The binder covers a patch of the UPF0234 protein ASE45_15495, from Pseudomonadota, made up of an aromatic and charged loop, the start of a helix and the end of a nearby strand. All binding effects described here come from a structure prediction model, as do the structures, and none is a laboratory measurement.

Target sequence, possibly one domain of the protein: MPSFDVVSEVDTHELTNAVDQANRELSTRFDFKGVEAKFELDDKFINQSAPSEFQLKQMQDILRARLIARGIDGRCLEFGDIETNLAGARQKITVQQGIEQKLAKKIVAAIKDAKLKVEAQINGDKLRINGKKRDDLQTAIALLKAGDFERPLQFDNFRD

Starting binder, an 85-residue minibinder: MSRRQREIRQLQRHQRRMRRLYERYRGRLGEHDRRELEAMLQVFDAALEAAEEVEDDDEFFYQLVRYARKVRRMFLAYLRRALAQ

Backbone model:
């Protein structure tokens, strides 16, 4: 039976490159001259630091732009609370991986509401979509690509 | 006077006003709020200095002007909130 997986994953190599480029931008921007600010990638976390919250908010925009330039959808980012102290401001940014239950249910509901000729199964942090015809799978992919989901989706592991 | 020179003069007036407001109220602000406002002043100053140095790139010049105006709005909004608490 034809099938494919729905996933929400981030390429680690591209993520590293995006963070490196974001740090290079900080070193050349006129509005960060003499400002001690940086991004640090630690596994799936990006830690940013600056003297002020104002600068951290500007850094969020820089990071998003560099991620886009590397083909990474910013919807994978969850920005934590900004923490301030005498030394400055910090923020942990989580790079979200996998499809959580709430999102998986939304995807299943969207497929069901569109009355597509496919079946969706929640499988851990991904979904499996099964159908009788390849055309039905392509229709499901088109629906999901056009959908307004809070996370970026990718489609892989195609099987006949 | 050129359009660029009119924009620069407006930003210079904004800069002086922002500095006067900060100096007037800094004694009523906590250290955190002062640090935030000073960062915004520094960025505004940097944007104005950069705009004064642009030679032929009109698009970049107007990007700097828009950026400076955004920072000014953020500065004024922040100051208002900080004084209201």

The binder's second and third helices lie across the target's Phe30 and Phe54, with polar contacts alongside. Each mutant is built on the baseline, the best design so far, and compared with it. Swaps are always in the binder, and residues belong to the binder unless marked as the target's.

## Mutant 1

Against the baseline, R35E/M40R/A50L loses heavily on predicted affinity. In the baseline's second helix, Arg35 hydrogen-bonds to the backbone of target Pro51 and Asn85, while Met40 and Ala50 rest on target Phe54 and Phe30 respectively. The mutant has no reliable docked position. Glutamate cannot donate hydrogen bonds as arginine does, which may contribute, but the three swaps cannot be separated.

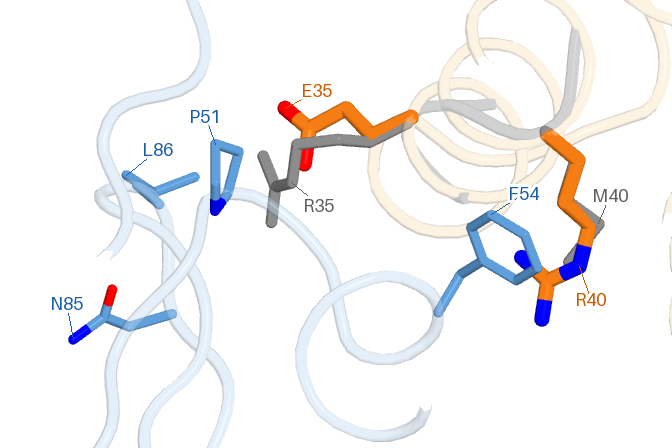
R35E and M40R laid onto the earlier design's pose near target Pro51, Phe54, Asn85 and Leu86, with old side chains gray, new ones orange and target residues blue. Here and below, any dashes link polar atoms that lie close in one sampled model; the discussion ignores those that don't recur across predictions.

## Mutant 2

Where Q42E/A50S/M74K is made, modelled affinity drops sharply. Gln42 only grazes target Lys33 and Val35, but Ala50 sits against target Phe30, and Met74, in the third helix, against target Phe54. The model cannot place the mutant with confidence. A hydroxyl and a charge beside these aromatic rings may be costly.

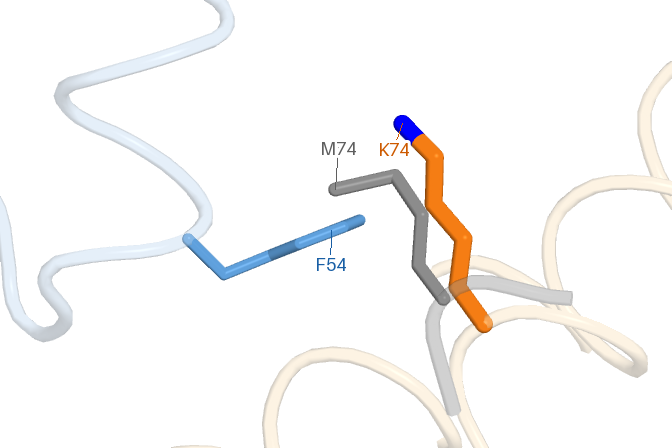
M74K with target Phe54.

## Mutant 3

Relative to the baseline, E36D/Y67Q is predicted to bind far worse. Glu36 lies against target Ser52 and Glu53 and hydrogen-bonds to the backbone of target Glu53 and Phe54. Tyr67 rests on target Phe30 and Asp31 and hydrogen-bonds to target Asp31 and Gln58. No dependable complex emerges, perhaps because aspartate has less reach and glutamine lacks the ring.

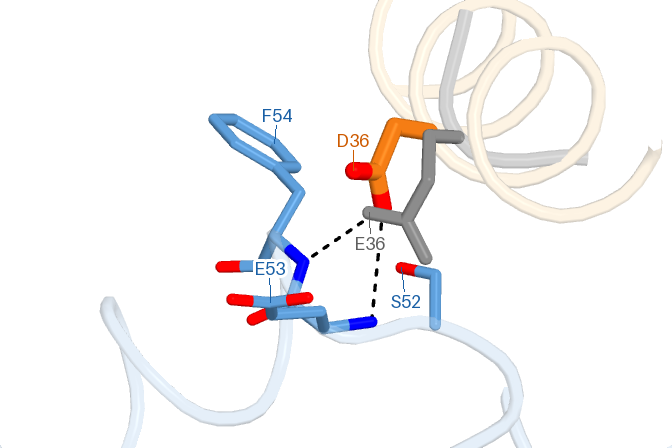
E36D with target Ser52, Glu53 and Phe54.

## Mutant 4

The computed binding call for R35M/V71I is a loss. Methionine is long like Arg35, but cannot make its hydrogen bonds to the target backbone. Isoleucine adds a carbon where Val71 already meets target Phe54. The docking becomes uncertain, and either the missing donor or crowding could be responsible.

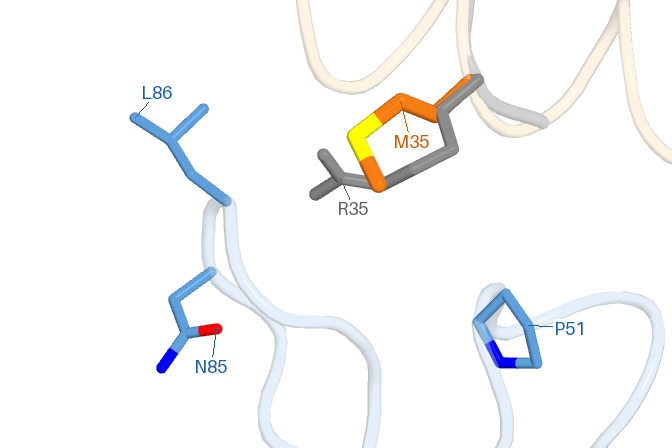
R35M with target Pro51, Asn85 and Leu86.

## Mutant 5

The H32Y/E36Q/M40Q variant loses to the baseline by a wide margin on predicted affinity. The swaps enlarge His32, which lies against target Glu53 and Thr84, neutralize Glu36, and put an amide where Met40 meets target Phe54. No convincing binding mode remains. Glu36 sits close to the like-charged target Glu53, yet removing its charge brings no visible benefit in this combination.

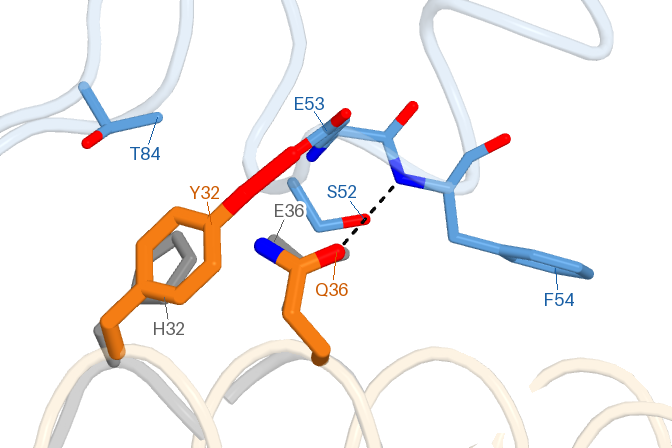
E36Q and H32Y with target Ser52, Glu53, Phe54 and Thr84.

## Mutant 6

With A39L/A47Y, expected affinity slips. Ala39 brushes target Ser52, Phe54 and Gln55, and Ala47 rests on target Phe30. The model gives no trustworthy placement for the mutant, possibly because the second helix lies too close to the target to accommodate larger side chains.

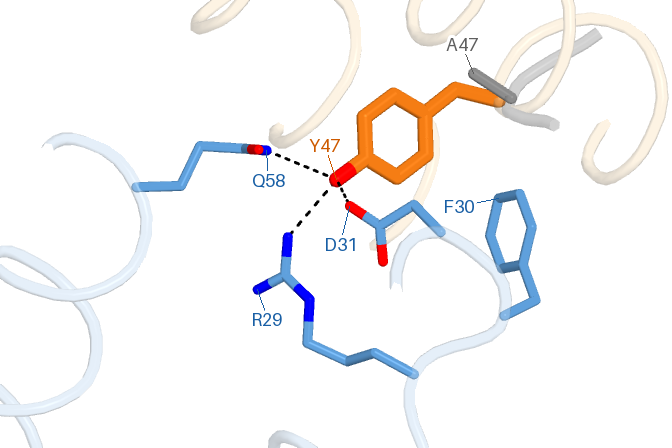
A47Y with target Arg29, Phe30, Asp31 and Gln58.

## Mutant 7

H32Y/A46G is modelled as binding much worse than the baseline. Tyrosine again replaces the smaller ring lying against target Glu53 and Thr84, and glycine removes the methyl that Ala46 sets against target Phe30. The complex is left undefined. Both mutants with Tyr32 fare badly, which casts suspicion on it without isolating it.

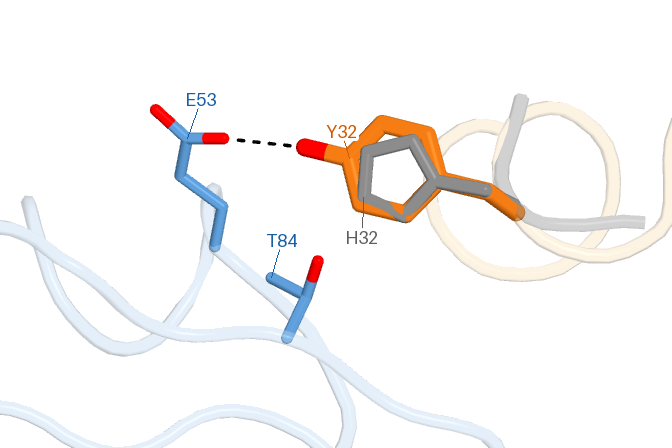
H32Y with target Glu53 and Thr84.

## Mutant 8

For Q12R/M74Q/A77Q, the predicted call is a gain, and this becomes the baseline. Position 12, in the first helix, and position 77, in the third, make no stable target contact before or after. Gln74 only skims target Phe54, where methionine sat against it, while Arg35 gains packing against target Pro51. These contacts do not readily explain the gain.

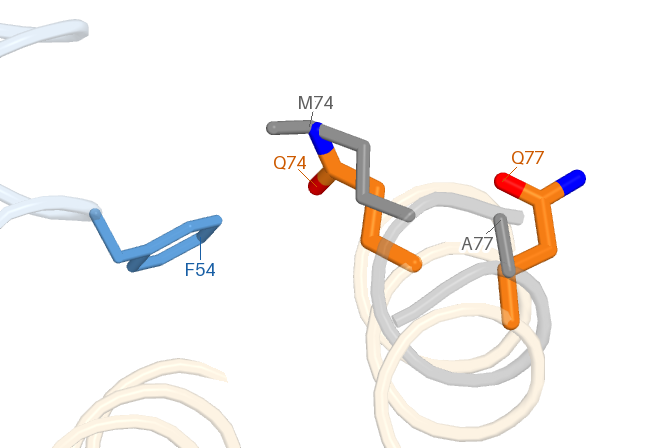
M74Q and A77Q with target Phe54.

## Mutant 9

Against the new baseline, E36R/A46Y/A47L loses heavily on computed affinity. Arginine might seem to suit the acidic target Glu53, but it cannot accept hydrogen bonds from the target backbone as a carboxylate can. The other swaps add bulk where Ala46 contacts target Phe30 and Ala47 now only grazes it. The mutant finds no reliable fit, and either effect could contribute.

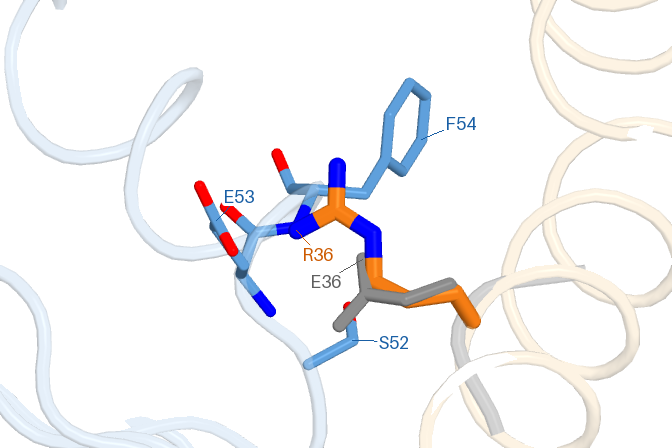
E36R laid onto the earlier design's pose near target Ser52, Glu53 and Phe54.

## Mutant 10

Where M40R/A46G is made, predicted affinity falls. Arg40 lies against target Phe54 as methionine did, presumably using its long aliphatic stem. Gly46 keeps only a trace of alanine's contact with target Phe30, and Val71 loses its packing on target Phe54. Thinner coverage of the rings may explain this combination's result.

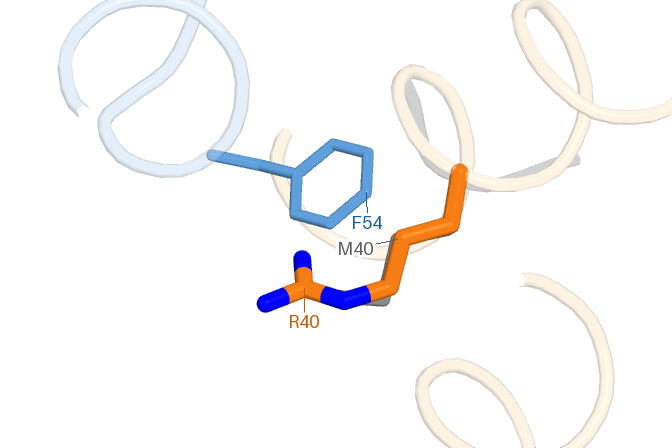
M40R with target Phe54.

## Mutant 11

Relative to the baseline, E31A/M40R/V43S is expected to bind better, and all three swaps are carried forward. Ala31 gives up glutamate's faint contact with target Leu86, and Arg40 again rests on target Phe54. Val43 pressed against target Asp31 and Phe54, whereas Ser43 only brushes these and target Gln58. Meanwhile, Ala39 gains packing on target Phe54.

A smaller residue at 43 may let the helix settle differently. Arg40 appears in both losses and this gain, so its worth seems to depend on the accompanying swaps.

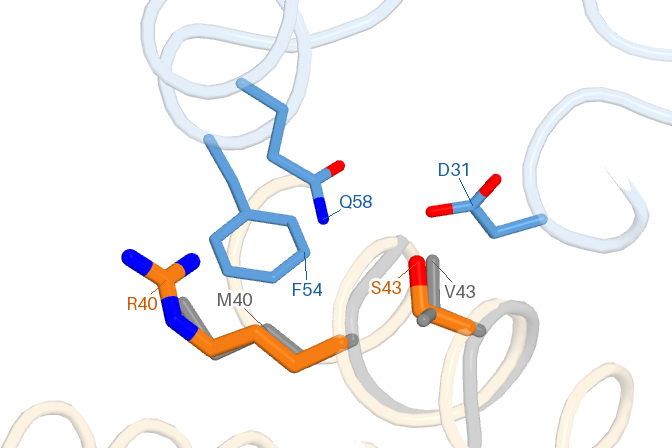
V43S and M40R with target Asp31, Phe54 and Gln58.

## Mutant 12

The modelled binding call for E36R/R40V is a large loss. Arg36 again removes the acceptor facing the backbone of target Glu53 and Phe54, and valine may be too short to reach target Phe54 as Arg40 does. The binder's placement is uncertain. Charge reversal at 36 has now fared badly with different partners.

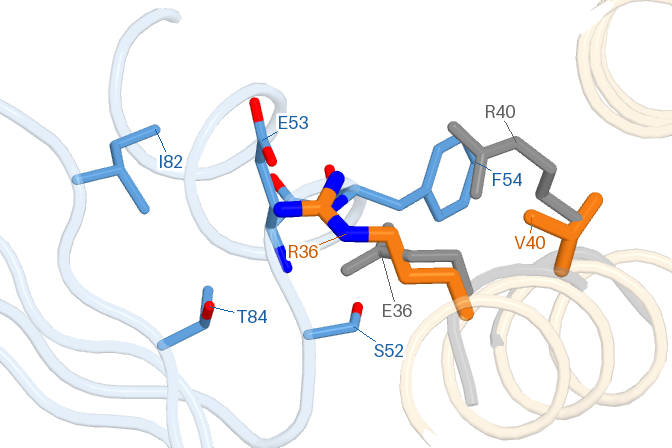
E36R and R40V laid onto the earlier design's pose near target Ser52, Glu53, Phe54, Ile82 and Thr84.

## Mutant 13

The A39Q/R40M/Y67S variant falls far behind the baseline on predicted affinity. Ala39 and Arg40 both contact target Phe54, and Tyr67 spans target Phe30, Asp31 and Gln58. No credible docking results. Methionine served at 40 in earlier baselines, so crowding at 39 or loss of the tyrosine's ring and reach seems the likelier cause.

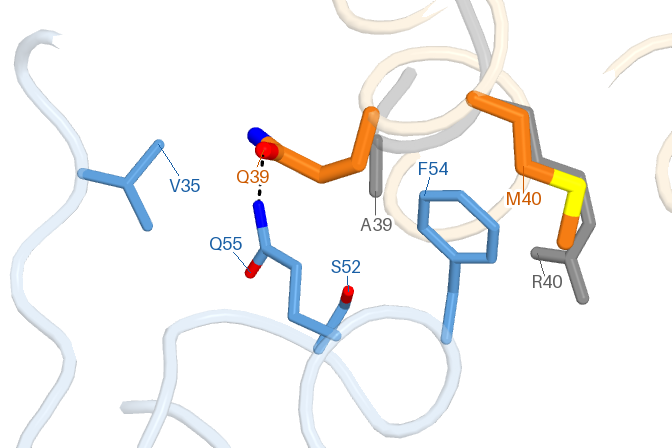
A39Q and R40M with target Val35, Ser52, Phe54 and Gln55.

## Mutant 14

With H32Q/A47E/Y67F, computed affinity drops steeply. The swaps remove the His32 ring from target Thr84, put a charge where Ala47 meets target Phe30, and delete the hydroxyl that links Tyr67 to target Asp31 and Gln58. The model cannot position this mutant reliably, and any of the three could be responsible.

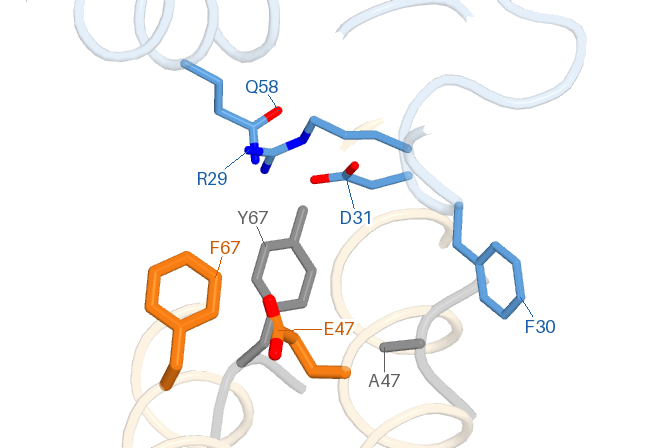
Y67F and A47E with target Arg29, Phe30, Asp31 and Gln58.

## Mutant 15

Q42H/A46G is predicted to bind better than the baseline, and replaces it. Gln42 only skimmed target Asp31, Lys33, Val35 and Gln55, but His42 hydrogen-bonds to the backbone of target Lys33 and sets its ring against target Val35. Gly46 largely gives up alanine's contact with target Phe30. Elsewhere, Ala39 gains packing on target Gln55, and Glu49 forms a salt bridge with target Lys33.

Since A46G also appears in two losses, His42 is the more plausible source of the gain, though it is never tested alone.

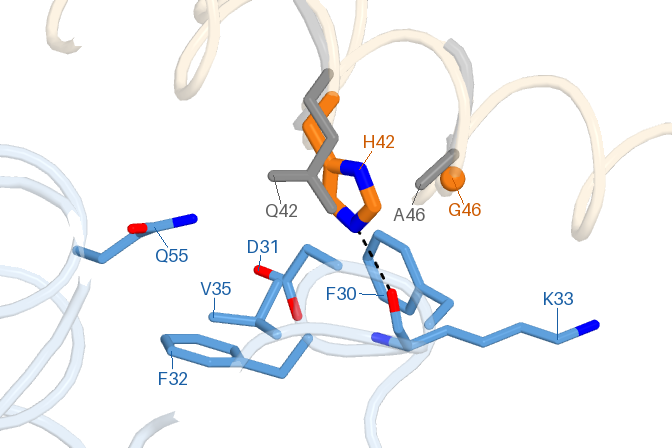
Q42H and A46G with target Phe30, Asp31, Phe32, Lys33, Val35 and Gln55.

## Mutant 16

For R40F/G46A/Y67F, the expected call is a loss. Phe40 keeps arginine's contact with target Phe54, and Ala46 rests against target Phe30 and Asp31. Phe67 preserves the ring's packing but loses the hydrogen bonds to target Asp31 and Gln58.

His42 gains a hydrogen bond to the backbone of target Asp31, and Ser43 now packs against target Phe54. However, Ala39 loses its packing on that ring, and Glu49 its salt bridge. The added contacts apparently do not make up for those lost.

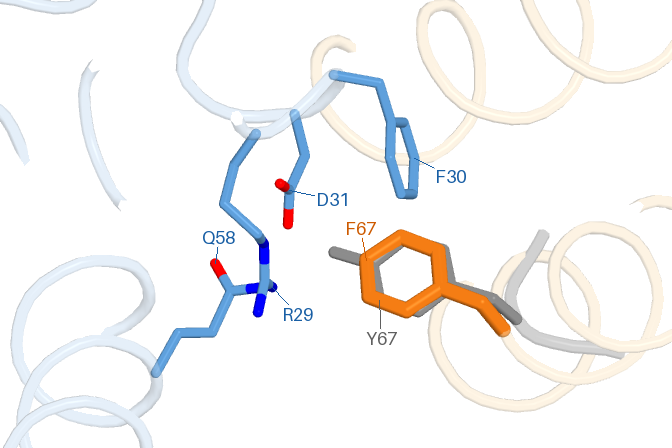
Y67F with target Arg29, Phe30, Asp31 and Gln58.

## Mutant 17

Against the baseline, R35L/E36N/Q74Y loses heavily on modelled affinity. Arg35 hydrogen-bonds to the backbone of target Asn85 and rests on target Leu86, whereas Leu35 merely grazes target Pro51 and Ser52. Asn36 only brushes target Ser52, Glu53 and Phe54, without glutamate's backbone hydrogen bonds. Tyr74 packs more fully on target Phe54 than glutamine did, but this seems a poor trade for the polar anchors.

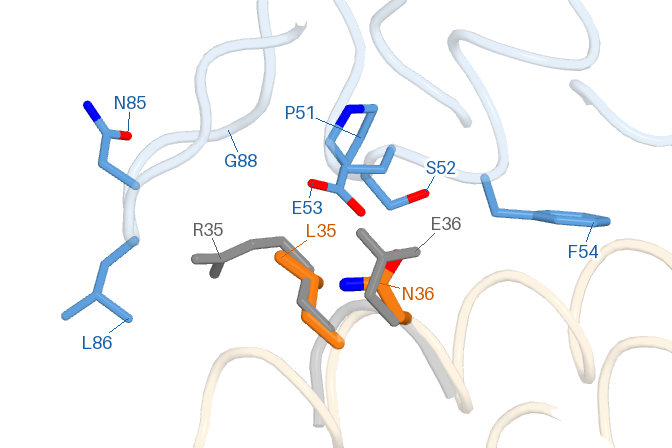
E36N and R35L with target Pro51, Ser52, Glu53, Phe54, Asn85, Leu86 and Gly88.

## What the target wants

The best design overall is mutant 15, carrying Q12R/E31A/M40R/Q42H/V43S/A46G/M74Q/A77Q. It is predicted to bind far better than the start, with a confidently modelled interface.

Final binder: MSRRQREIRQLRRHQRRMRRLYERYRGRLGAHDRRELEARLHSFDGALEAAEEVEDDDEFFYQLVRYARKVRRQFLQYLRRALAQ

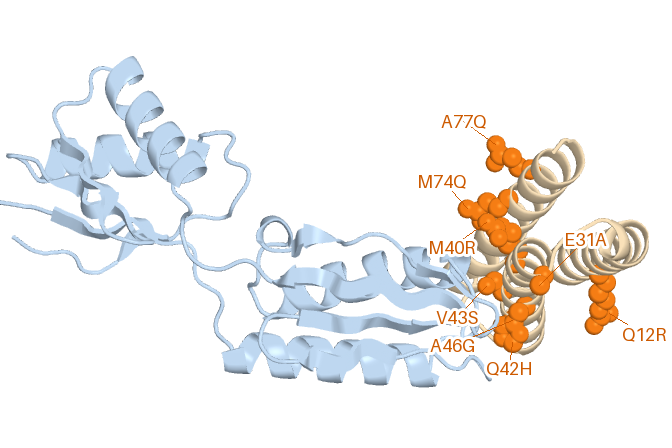
The whole final complex, with the target pale blue, the binder pale orange and side chains that differ from the start as orange spheres.

Because every mutant combines swaps, preferences at single positions are inferences. The predictions favor side chains that hydrogen-bond to the target backbone: Arg35 to target Asn85, Glu36 to target Glu53 and Phe54, and His42 to target Lys33. They also favor Tyr67, whose ring meets target Phe30 while its hydroxyl reaches target Asp31 and Gln58. His32 against target Thr84 and Glu49 paired with target Lys33 support the edges.

Around the aromatic rings, the predictions favor mostly small residues. Ala39 and the long Arg40 cover target Phe54, while Ala47 and Ala50 join Leu64 on target Phe30. Serine at 43, glycine at 46 and glutamine at 74 are accommodated in the best design despite making little contact.

Avoid larger or more polar residues at 39, 47 and 50, and avoid replacing His32, Arg35, Glu36 or Tyr67, since every mutant that does so is predicted to bind worse. That holds for Glu36 even though it sits beside a like charge.